# Designing a minibinder against ArdA

The surface covered here belongs to the antirestriction protein ArdA from Propionibacterium, or possibly to one domain of it. Helices, strands and loops all contribute, presenting a mix of aromatic rings, small hydrophobic groups and acidic side chains to a helical binder of 91 residues.

Target sequence: MNPSYFRIKLARDEALERLCAWNKRPIREEIEVEYAKAVSVAVDENGLWKGVCLYVYENAGWTVFEELSGYHSFVDAEDWKAFAGDDSLVVAGYDEALLSAEFVVIENGTLVKNFTEIEDTPEKNVNQGTGFDEISSWVDVASFVDDDDLAYSGDGAVVIL

Starting binder: SLAKMVRKNLKRMYPELGEFSDELVDAFVDLVRFAESERGKDREALRPYVERVVRLAFEAGLTGEQIVDVYLHLRVNRRVVKMLRRVLAEQ

All structures and binding outcomes below are computed, and none has been measured. Every substitution is in the binder, and each mutant is built from the running best and compared with it.

## 1. V50A

Val50, in the binder's third helix, has no lasting contact with the target. Replacing it with alanine is predicted to be harmful, and the mutant cannot be placed reliably on ArdA. The larger side chain may support the binder's own fold.

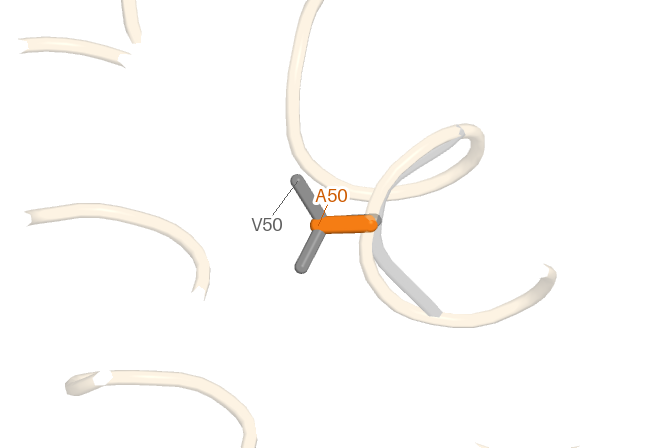
V50A is overlaid on the earlier pose with no target residue in range, in close-up colours of gray for old side chains, orange for new and blue for the target. Throughout, dashed lines are the polar contacts of just the one model drawn; only those that persist from model to model count as bonds in the text.

## 2. N9L and A60S

Asn9, in the first helix, only grazes the target's Tyr35, while Ala60, in the third, makes no steady contact. Predicted affinity increases, and this mutant becomes the running best. Leu9 rests against Tyr35, and Ser60 stays out of the interface. A hydrophobic side chain plausibly suits the aromatic ring, although the two substitutions are never tested apart.

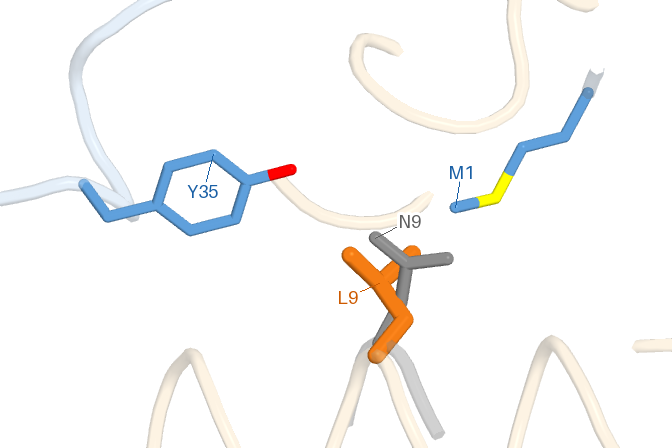
N9L is shown with the target's Met1 and Tyr35.

## 3. S1M

Ser1, at the binder's N-terminus, forms a backbone hydrogen bond with the target's Glu96. Methionine is predicted to improve binding and is carried forward. It lies against the target's Glu96 and Trp138, probably because its long, flexible side chain covers nonpolar surface that serine cannot reach.

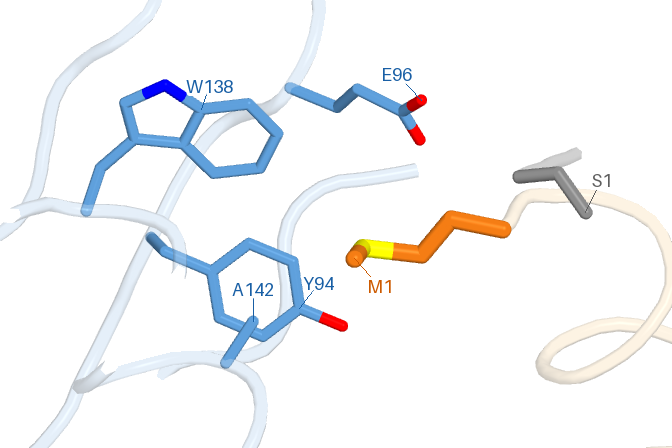
S1M is shown with the target's Tyr94, Glu96, Trp138 and Ala142.

## 4. K8R

Lys8, in the first helix, forms a salt bridge with the target's Asp146. Arginine is predicted to be harmless but no better, so lysine stays. Arg8 keeps the bridge, leans on Asp146 and hydrogen-bonds to its backbone. Either positive side chain seems sufficient.

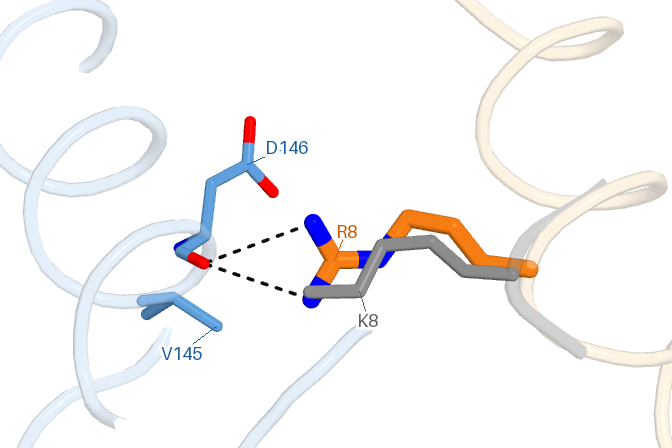
K8R is shown with the target's Val145 and Asp146.

## 5. R12K

Arg12, also in the first helix, lies against the target's Tyr35 and Tyr152, pairs with Glu66 and hydrogen-bonds to the backbone of Tyr152 and Gly154. The lysine mutant scores below the running best. Lys12 retains Tyr35 and Glu66 but loses Tyr152 and Gly154. Charge alone appears insufficient, as lysine lacks arginine's flat guanidinium group, which can donate hydrogen bonds in several directions.

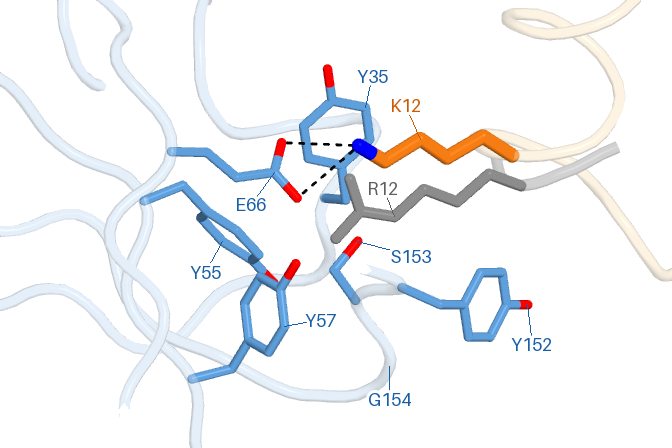
R12K is shown with target residues including Tyr35, Glu66, Tyr152 and Gly154.

## 6. R12E

Glutamate now replaces the same arginine, reversing the charge that pairs with the target's Glu66. Predicted affinity decreases sharply, and no dependable binding position emerges. Glu12 would probably repel Glu66, and it cannot donate hydrogen bonds to the target's backbone.

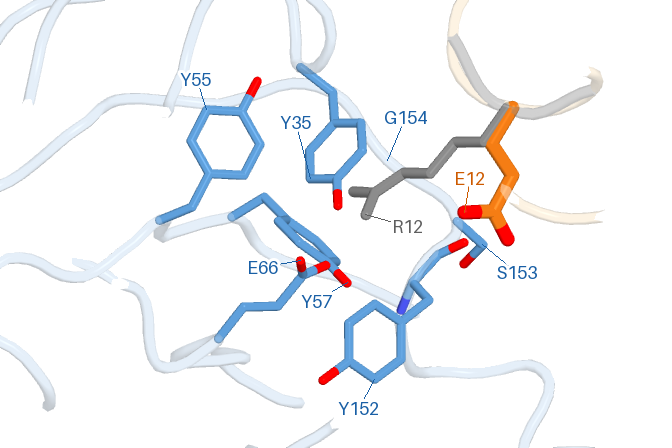
R12E is overlaid on the earlier pose, with target residues including Tyr35, Glu66 and Tyr152.

## 7. D69W and H73R

Both positions lie in the fourth helix. Asp69 forms a salt bridge with the target's Lys37. His73 touches the target's Tyr35 and Val39 and hydrogen-bonds to the Tyr35 side chain and the backbone of Tyr35 and Ala36. The pair is predicted to impair binding severely.

The binder shifts: Trp69 meets the target's Val39 and Ser40, while Arg73 hydrogen-bonds to Asn2 and Tyr35. The Lys37 bridge and the histidine's backbone bonds disappear, as does the bridge from binder Lys8 to target Asp146. The larger residues may not fit the original arrangement, but neither can be blamed alone.

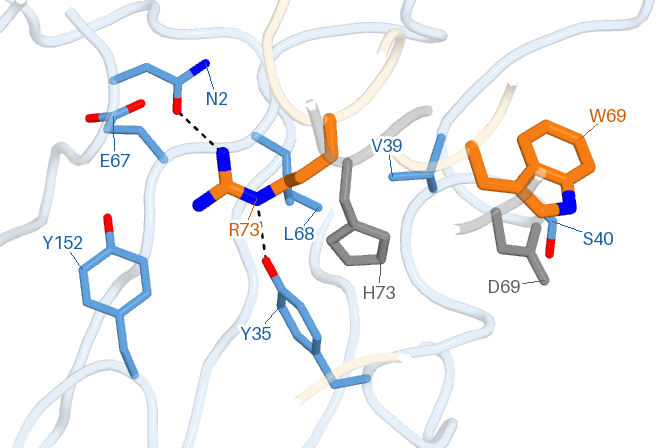
D69W and H73R are shown with target residues including Asn2, Tyr35, Val39 and Ser40.

## 8. M5R

Met5, in the first helix, touches the target's Pro3. Arginine is predicted to be helpful, giving a new running best. Arg5 keeps that contact, extends along the target's Asn2 and hydrogen-bonds to its backbone, while binder Arg12 gains contact with target Ser153. Arginine likely works by combining a methionine-like stalk with a hydrogen-bonding tip.

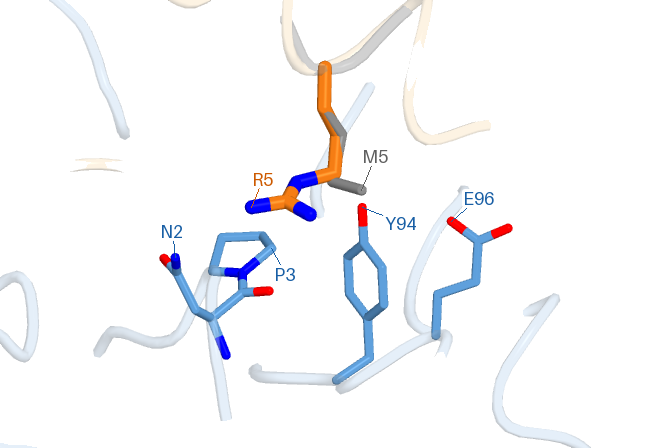
M5R is shown with the target's Asn2, Pro3, Tyr94 and Glu96.

## 9. L17A and R79E

Neither Leu17, in a loop, nor Arg79, in the fifth helix, steadily touches ArdA. This mutant scores below the running best. The new residues make no contact either, yet binder Arg75 loses its hydrogen bonds to the backbone of target Glu67 and Leu68, and binder Lys8 loses its bond to the Asp146 backbone. Binder Val76 newly meets target Val43 and Trp49. The effect appears indirect.

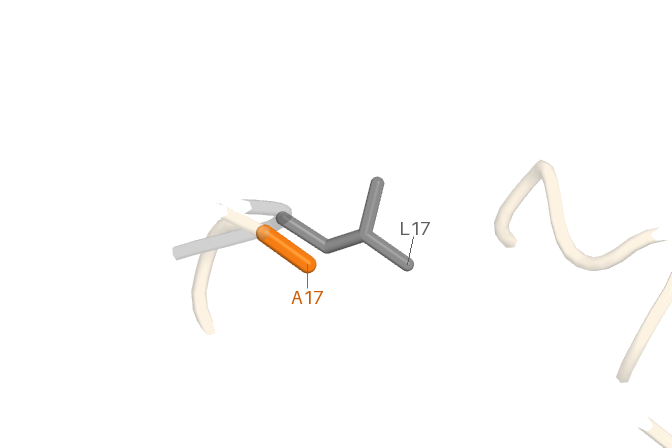
L17A is shown with no target residue near enough to draw.

## 10. Y14W and D69W

Tyr14, in a loop, rests on the target's Ala36, and Asp69 pairs with the target's Lys37. Together, the tryptophans are predicted to be very harmful, leaving no credible bound arrangement. Crowding and a lost salt bridge are plausible causes. Both mutants containing D69W fare badly, though it is never tested alone.

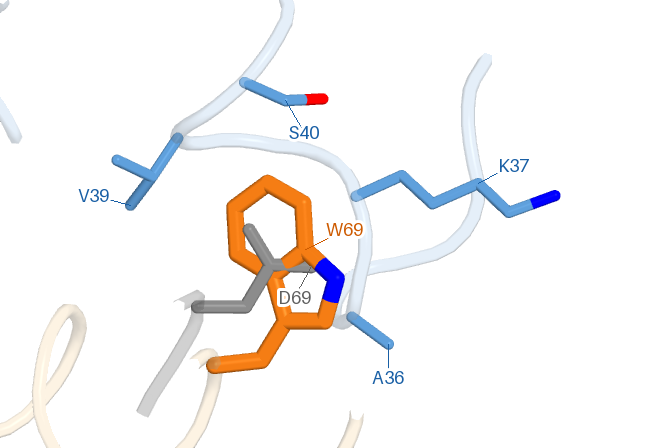
D69W is shown with the target's Ala36, Lys37, Val39 and Ser40.

## 11. E16K

Glu16 sits in a loop with no stable target contact. With lysine here, predicted affinity decreases. Lys16 also stays clear of ArdA, so the contacts offer no explanation.

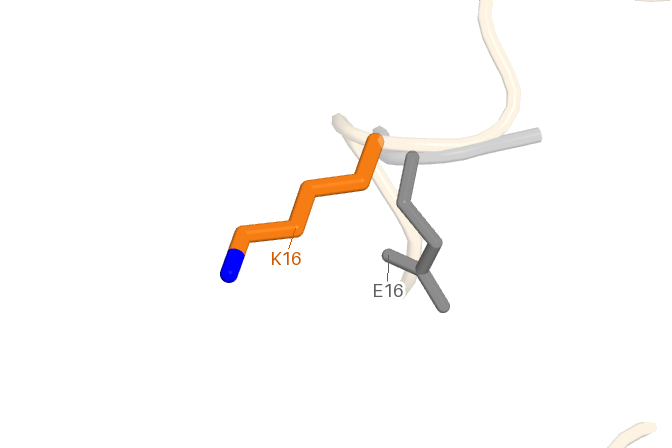
E16K is shown with no target residue in range.

## 12. E36R

Glu36, in the second helix, just brushes the target's Ala97. Predicted affinity is essentially unchanged, and the substitution is not kept. Arg36 settles against Ala97 and forms a salt bridge with the target's Glu96. Binder Arg5 adds a hydrogen bond to target Asn2, but binder Lys4 loses its bridge to Asp146, so gains and losses may cancel.

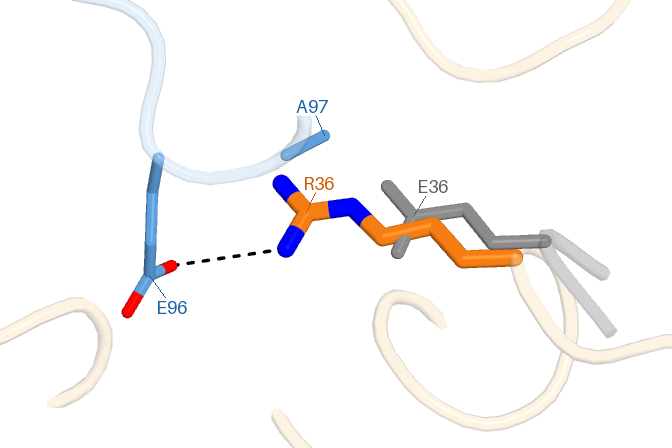
E36R is shown with the target's Glu96 and Ala97.

## 13. R12N

Arg12 at this stage touches the target's Tyr35, Tyr152 and Ser153 and bonds with Glu66 and the Gly154 backbone. The asparagine mutant scores far below the running best. Asn12 touches only Tyr152, hydrogen-bonding to its backbone, and binder Lys4 and Lys8 lose their bridges to target Asp146. Taken together, the substitutions at this position suggest a need for length, positive charge and arginine's branched tip.

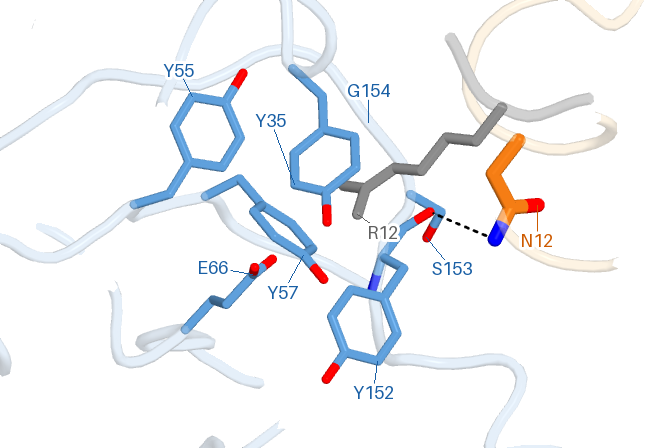
R12N is shown with target residues including Tyr35, Glu66, Tyr152 and Ser153.

## 14. V25I and E36R

In the second helix, Val25 has no steady target contact and Glu36 skims the target's Ala97. The combination is predicted to be neutral and is set aside. Ile25 stays off the interface, while Arg36 again reaches the target's Ala97 and Glu96. No loss at binder Lys4 appears this time, suggesting that the Glu96 bridge simply adds little.

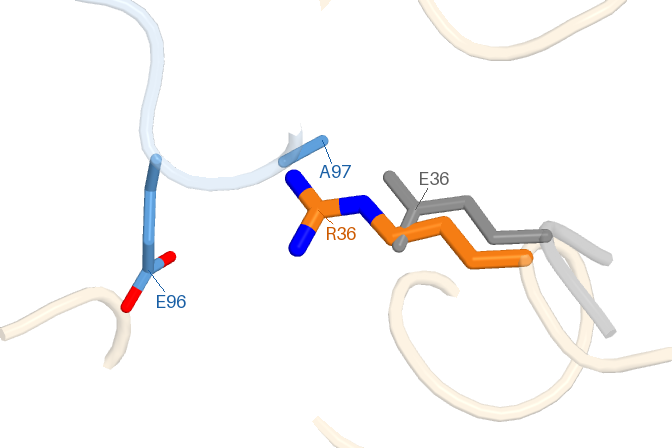
E36R, from the double mutant, is shown with the target's Glu96 and Ala97.

## 15. V76F

Val76, in the loop after the fourth helix, has no persistent contact with ArdA. Phenylalanine is predicted to impair binding greatly. Its ring reaches the target's Val43, Gly47 and Trp49, but binder Arg75 loses its bonds to the Glu67 and Leu68 backbone, and binder Leu72 leaves target Ser40. The added bulk probably displaces neighbours whose contacts are worth more.

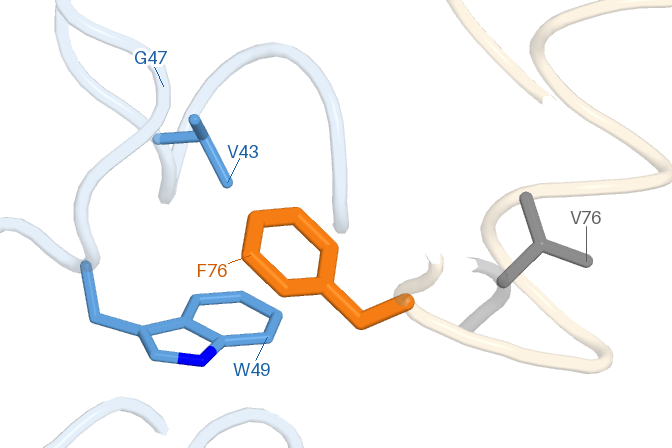
V76F is shown with the target's Val43, Gly47 and Trp49.

## 16. L17A

Leu17, the loop residue without steady target contact, is now changed alone. Predicted affinity decreases steeply, more than when R79E accompanies it. Ala17 does not reach ArdA, but binder Met1 loses target Tyr94 and binder Arg75 loses its bond to the Glu67 backbone. Leucine may help hold the binder's helices in position, though the contacts do not explain why the double mutant suffers less.

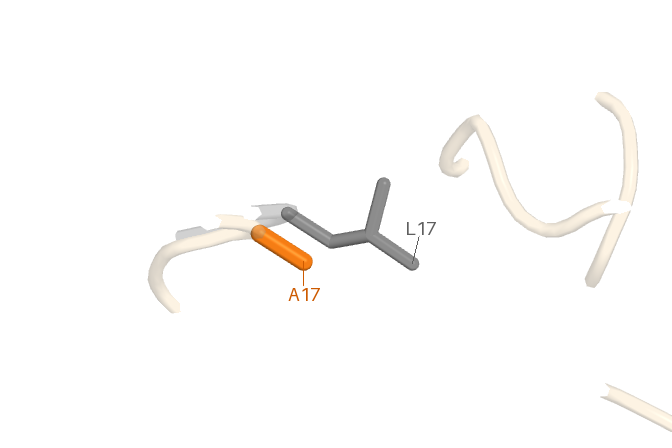
L17A alone is shown, with no target residue close enough to appear.

## 17. E36R and K82Q

Glu36 lightly touches the target's Ala97, and Lys82, in the fifth helix, makes no regular contact. The mutant scores level with the running best and is not adopted. Arg36 lies against Ala97 without the Glu96 bridge, and Gln82 remains off the interface. With or without that bridge, arginine here seems to offer little.

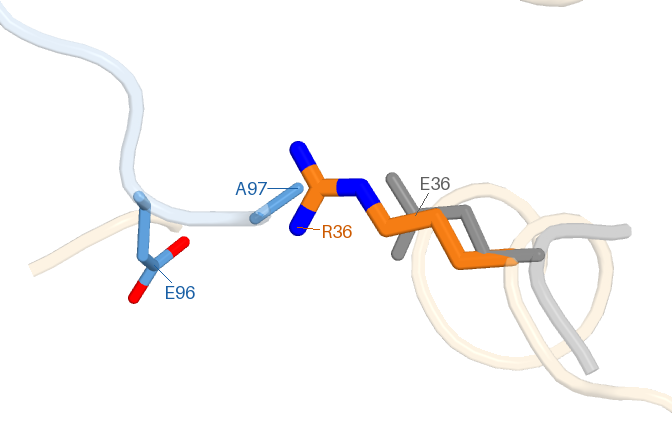
E36R, from the mutant with K82Q, is shown beside the target's Glu96 and Ala97.

## The resulting design

The best design overall is mutant 8, which carries S1M, M5R, N9L and A60S. Its predicted binding is far better than that of the starting binder, and its interface is modelled with confidence.

Final binder: MLAKRVRKLLKRMYPELGEFSDELVDAFVDLVRFAESERGKDREALRPYVERVVRLAFESGLTGEQIVDVYLHLRVNRRVVKMLRRVLAEQ

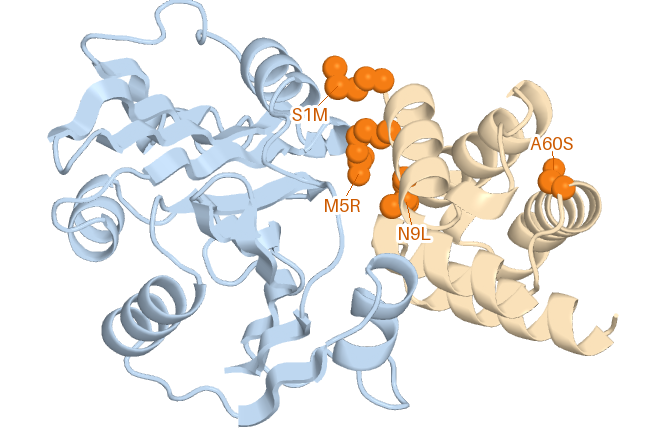
The final complex is shown with the target in pale blue, the binder in pale orange and the changed side chains as orange spheres.

## What ArdA asks of a binder

The predictions favor a first helix anchored by Arg12, which lies against the target's Tyr35 and Tyr152 and bonds with Glu66 and the Gly154 backbone. They also favor methionine at binder position 1, over target Tyr94, Trp138 and Ala142, and arginine at position 5, along target Asn2 and Pro3. Lysine or arginine serves at position 8, opposite target Asp146. Leucine at position 9 probably suits target Tyr35, though it is tested only with A60S.

On the fourth helix and the following loop, the predictions favor keeping Asp69 opposite target Lys37, His73 against target Tyr35, and Arg75 bonded to the backbone of target Glu67 and Leu68. They disfavor every tested replacement of Arg12, phenylalanine at position 76, and the bulky pairs tried at 69 with 14 or 73. Binder Leu17, Val50 and Glu16 are also best preserved, even though they make no steady contact with ArdA.